# Fitting a minibinder to an Acinetobacter repeat protein

A protein surface that mixes aromatic rings, amides and charges poses an awkward chemical problem. A binder has to cover the oily patches without stripping water from polar groups and leaving them unpartnered. The target here, a tetratricopeptide repeat protein from Acinetobacter, offers such a surface along its helices.

The target sequence is: MKLELKKINDAINSISNSINHDKWHEALFNAEIILSELEKHEKSDIVLKIYFNLASQFIDAGTYLKNTDAISKGIQIFESNSNHYEENFNINYFYNLANGKLALANNCGYSEERVNFKNIEIFNEVKNLYWKAYKIIKK

The 64-residue starting minibinder is: MEEFEEFLEIIFDIAEKVNNTSESVAIAIFENIVKFFSEKEGIDEKDVLPLFRKVFLKYLKRKR

Every structure and binding outcome here comes from computation rather than experiment. Each design adds substitutions to the baseline, meaning the best binder so far, and substitutions always refer to the binder.

## The faces of the first and second helices

The binder bearing I14->F + V18->L is predicted to engage the target less tightly than the starting baseline does. In its first helix, I14 nestles among target Y95, Y130, A133, Y134 and I137, while V18 meets target N92 and Y95. The enlarged pair yields no reliable bound structure. Crowding is a plausible cause, but neither substitution can be blamed alone.

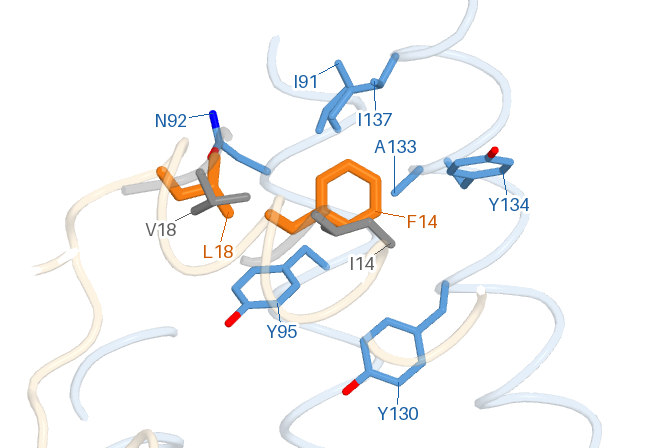
I14->F + V18->L near target Y95, Y130 and Y134, with old side chains in gray, new ones in orange and target residues in blue. Each close-up shows one of several predicted models, with close polar atoms joined by dashes; the text follows the consensus of the predictions, so the two can differ.

Under F36->L + F56->L, the modelled interaction is essentially unaffected. In the second helix, leucine keeps the phenylalanine's contacts with target L102 and F123, while position 56, in the third helix, has no lasting contact either way. Elsewhere, binder E3 pairs with target K127 and binder D13 meets target Y134, but binder K35 lets go of target N106. The baseline stays.

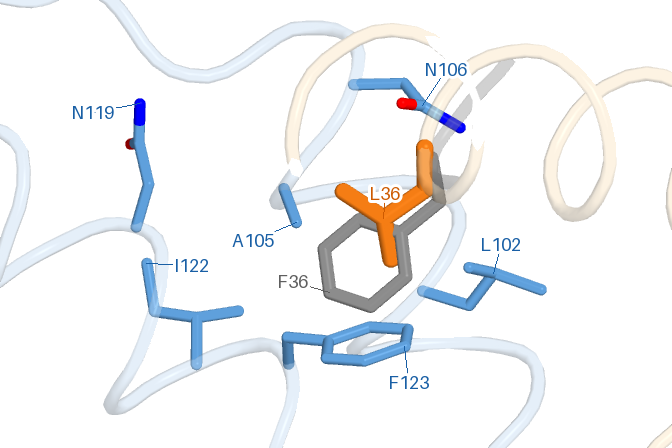
F36->L beside target L102, N106 and F123.

Think of D13->E + F36->L as a predicted upgrade to binding. Binder D13 only grazes target Y134 and I137, whereas glutamate, a methylene longer, rests on Y134 and forms a salt bridge with target K138. Binder L36 again lies against target L102 and F123. Glutamate's reach is a tempting explanation, though it is not tested alone. Both substitutions enter the baseline.

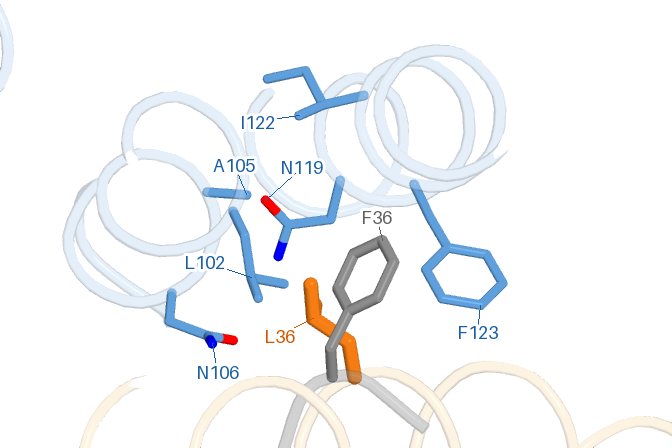
F36->L with target L102, I122 and F123.

With I29->F + K35->R, the binder is expected to stick worse than the baseline. On its second helix, I29 touches target N99 and K35 touches target N106. After the change, the binder cannot be placed with confidence. Added bulk may spoil the fit, but there are no dependable new contacts to show how.

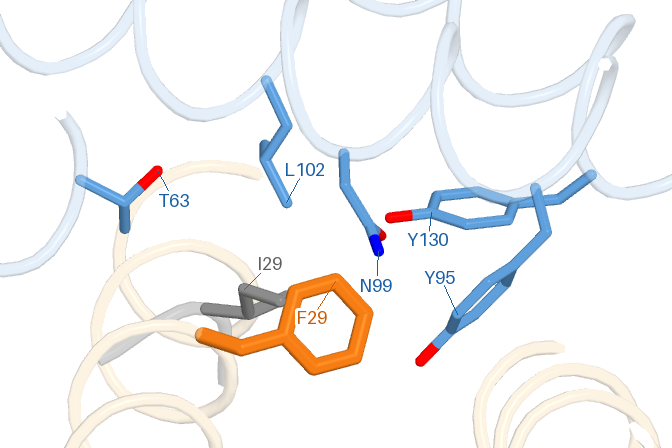
I29->F among target T63, Y95, N99 and L102.

## The interface edges and the connecting loop

The E39->A binder engages the target more tightly than the baseline in the model. The glutamate, late in the second helix, has no stable partner. Alanine settles against target Y110, and its backbone hydrogen bonds to target N119. Binder L36 also gains target Y110 and V126, suggesting that a small, uncharged residue lets the helix sit closer. A39 is carried forward.

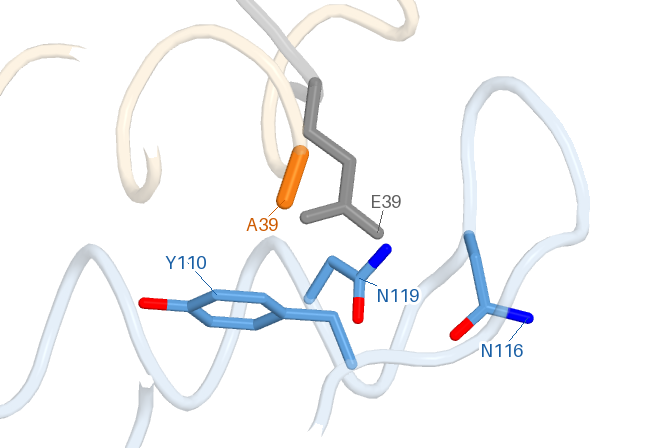
E39->A near target Y110, N116 and N119.

Under E3->Q, interaction is predicted to be disfavoured. Near the start of the first helix, E3 leans on target F123 and forms a salt bridge with target K127. Glutamine, similar in shape but uncharged, holds neither, which points to the charge as the anchor. The hydrogen bond from binder A39 to target N119 also disappears.

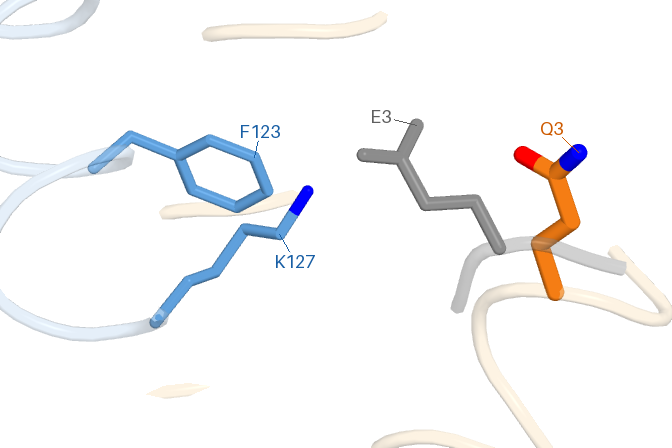
E3->Q beside target F123 and K127.

T21->F amounts to a downgrade in computed binding. In the loop between the binder's first two helices, threonine hydrogen bonds to target Y95. Phenylalanine has no hydroxyl to offer and finds no lasting contact in return. Placing a ring near a tyrosine does not ensure that the two will stack.

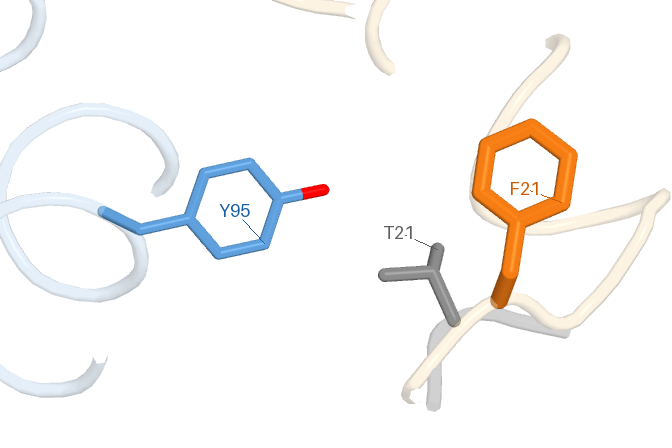
T21->F next to target Y95.

## Around the target's aromatic residues

The binder bearing L36->Q is modelled to stick worse than the baseline. Leucine sits in a largely hydrophobic pocket of target L102, Y110, I122, F123 and V126. Glutamine keeps only F123 from that pocket and hydrogen bonds to target N106 instead. The new bond apparently cannot repay the lost nonpolar packing.

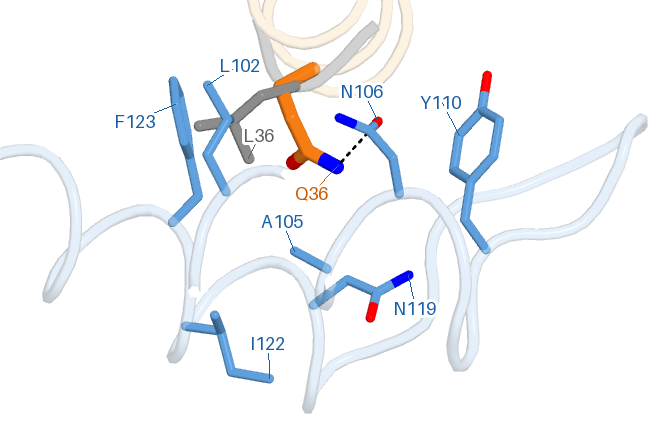
L36->Q among target L102, N106, Y110 and F123.

With I11->K, predicted engagement is less tight than the baseline's. Binder I11, in the first helix, lies against target Y130. Lysine keeps that contact and adds a hydrogen bond to target Y95. Farther away, binder A39 trades target Y110 for S111 and V115, and binder L36 loses target V126. These mixed changes do not clearly explain the result, though partly burying a charge may be costly.

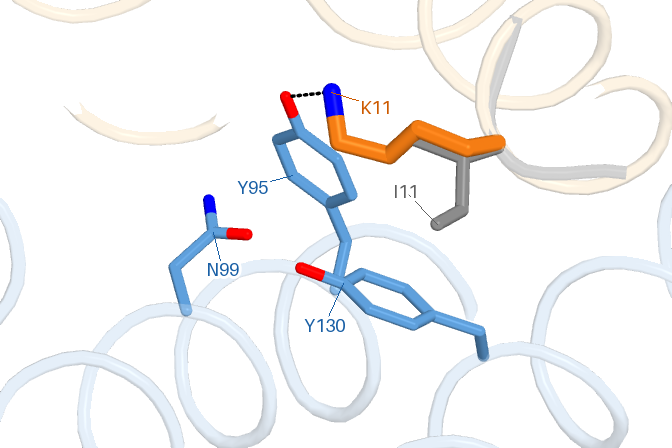
I11->K near target Y95, N99 and Y130.

The F7->Y substitution disfavours the computed interaction. From the first helix, phenylalanine spans target F123, K127 and Y130, while tyrosine retains only K127. Binder L36 and A39 also lose target Y110. The added hydroxyl seems hard to accommodate, perhaps shifting the ring away from its aromatic neighbours.

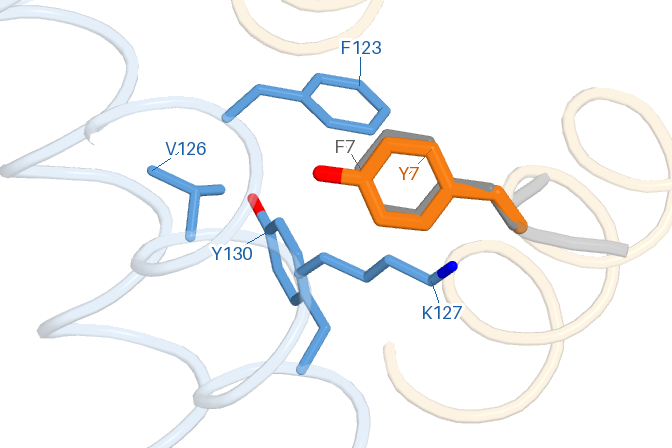
F7->Y with target F123, K127 and Y130.

Think of T21->K as a large upgrade to predicted binding. The loop gives up threonine's hydrogen bond to target Y95, but lysine lies along that ring, forms a salt bridge with target D60 and hydrogen bonds to target N96. Its flexible carbon chain and charged tip appear to reach polar partners that threonine is too short for and phenylalanine cannot satisfy. K21 joins the baseline.

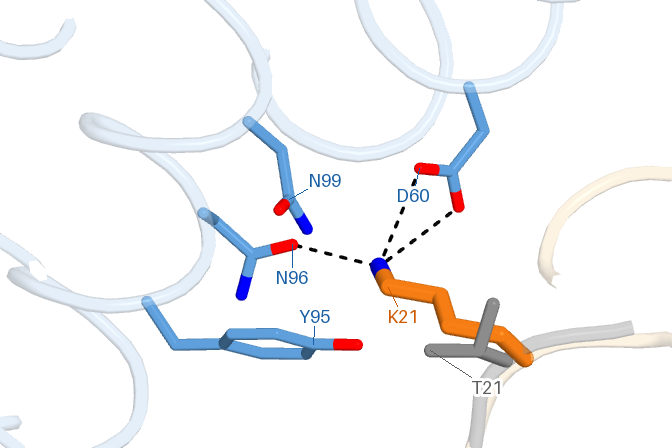
T21->K among target D60, Y95 and N96.

The L36->N binder is expected to hold the target less well than this baseline. Asparagine still touches target L102 and F123, but loses leucine's contacts with target Y110 and V126. Binder K40 also ends up near the like charge of target K127, as it does with glutamine at position 36. Both amides look like poor replacements for hydrocarbon in this pocket.

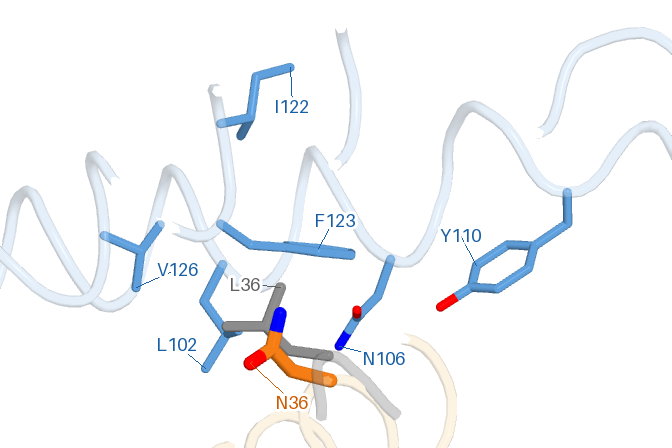
L36->N among target L102, Y110, F123 and V126.

## Along the helix flanks

The binder bearing V18->T + S24->K is predicted to engage more tightly than the baseline does. Threonine preserves valine's contact with target Y95. At the start of the second helix, lysine replaces serine's hydrogen bond to target D22 with a salt bridge, while staying against target W24 and Y64. Charge pairing is a reasonable explanation, but the substitutions' effects cannot be separated. Both are kept.

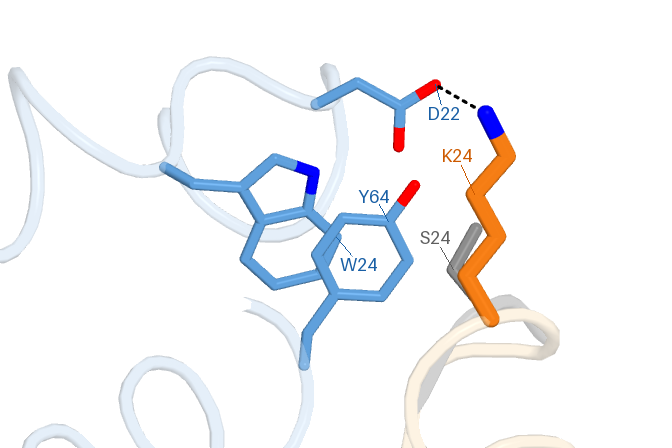
S24->K beside target D22, W24 and Y64.

Under K17->A + I33->V, computed binding is about the same. Alanine in the first helix still meets target I137, as lysine does, while valine in the second only brushes target L102, where isoleucine makes steady contact. Binder I10 gains target Y130, and binder L36 loses target Y110 and I122. The paired trimming seems tolerated, but it is not carried forward.

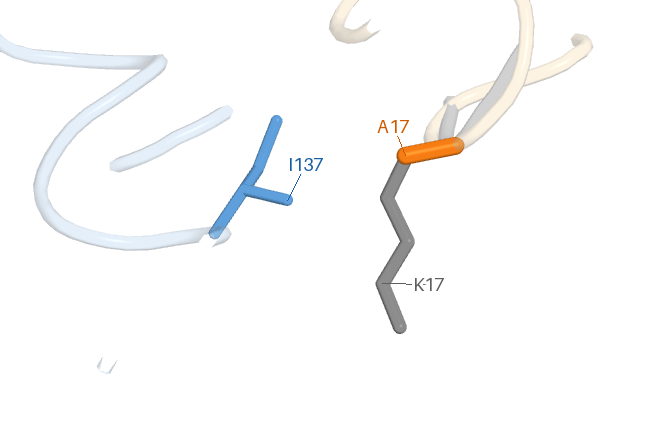
K17->A next to target I137.

A28->I comes out as a downgrade in the model. Alanine, on the second helix, scarcely reaches target T63 and Y64. Isoleucine presses against both, but binder K24 loses its contact with target W24. Filling an apparent gap may disturb the fit a helical turn away.

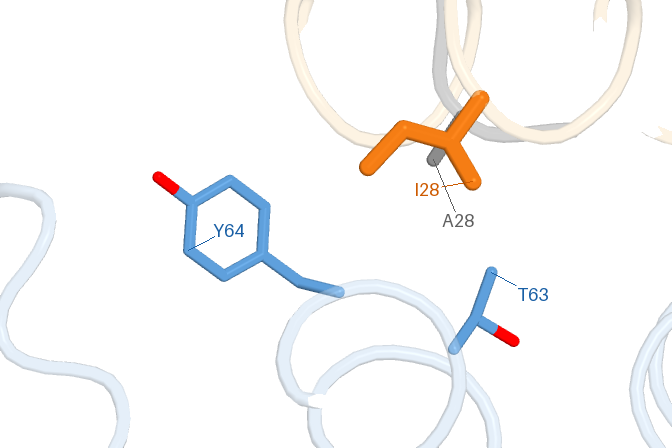
A28->I beside target T63 and Y64.

## The far end of the second helix and other contacts

The binder bearing K40->F is predicted to stick far worse than the baseline. Lysine lies against target I120 and F123, and phenylalanine keeps F123 but swaps I120 for target V115. Binder E3 loses its salt bridge to target K127, binder F7 leaves target F123, and binder N20 loses its hydrogen bond to target N92. The rigid ring may be unseating the first helix.

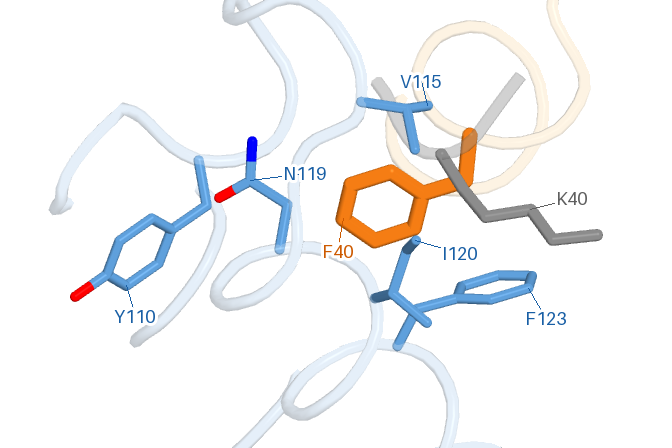
K40->F near target V115, I120 and F123.

With E13->D + G42->N, modelled engagement is less tight than the baseline's. The shorter acid keeps target Y134 but loses the salt bridge to target K138. In the loop after the second helix, asparagine rests on target R114, which glycine hardly reaches, while binder L36 and A39 lose target Y110. This fits a need for glutamate's length, although replacing a flexible glycine could also matter.

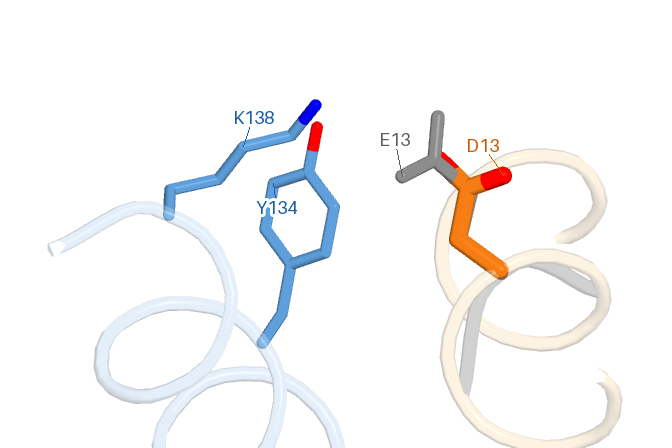
E13->D beside target Y134 and K138.

Under L36->K, the predicted interaction is strongly disfavoured. Lysine retains target L102 and F123, touches target N106 and hydrogen bonds to target N119, but gives up leucine's hold on target Y110, I122 and V126. As with the amides, the pocket is less well filled, and bringing a charge into it probably adds a penalty for shedding water.

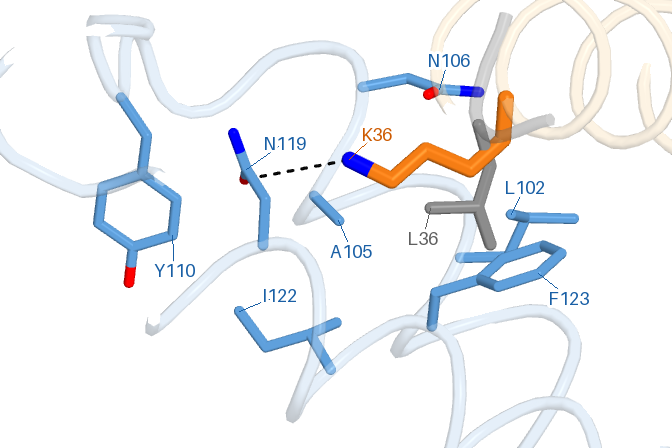
L36->K among target L102, N106, N119 and F123.

## The interface as a whole

The best design carries D13->E + V18->T + T21->K + S24->K + F36->L + E39->A. It is predicted to bind far better than the start, with a confidently modelled interface.

Its sequence is: MEEFEEFLEIIFEIAEKTNNKSEKVAIAIFENIVKLFSAKEGIDEKDVLPLFRKVFLKYLKRKR

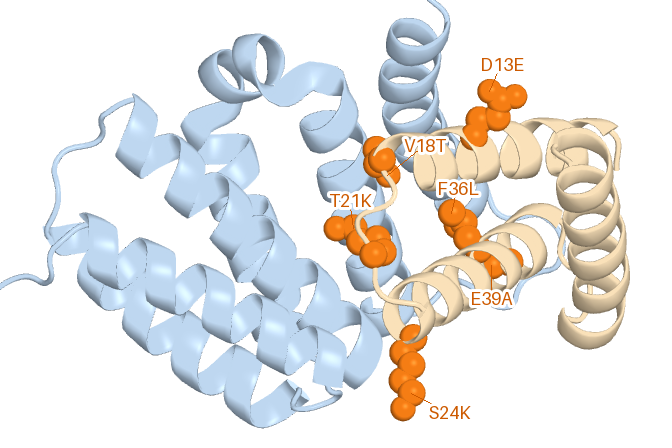
The final complex, with the target in pale blue, the binder in pale orange and side chains that differ from the start as orange spheres.

The predictions favour a closely fitted hydrophobic centre. Binder F7, I10, I11 and I14 cover the target helix bearing Y130 and Y134, while binder V25, I29, I33, L36 and F37 supply the second helix's nonpolar face. Position 36 suits leucine, with phenylalanine apparently tolerated, and position 39 prefers a small alanine to glutamate.

Around that centre, they favour charged side chains long enough to reach an opposite charge: binder E3 to target K127, E13 to target K138, K21 to target D60 and K24 to target D22. The evidence is cleanest for E3 and K21, whose positions are each changed alone.

The predictions argue against amides or lysine at binder position 36, lysine at 11, tyrosine at 7, isoleucine at 28, and phenylalanine at 21 or 40. Enlarging 14 and 18 together, or 29 and 35 together, also fares poorly. On this surface, a new contact is most likely to help when the existing packing survives it.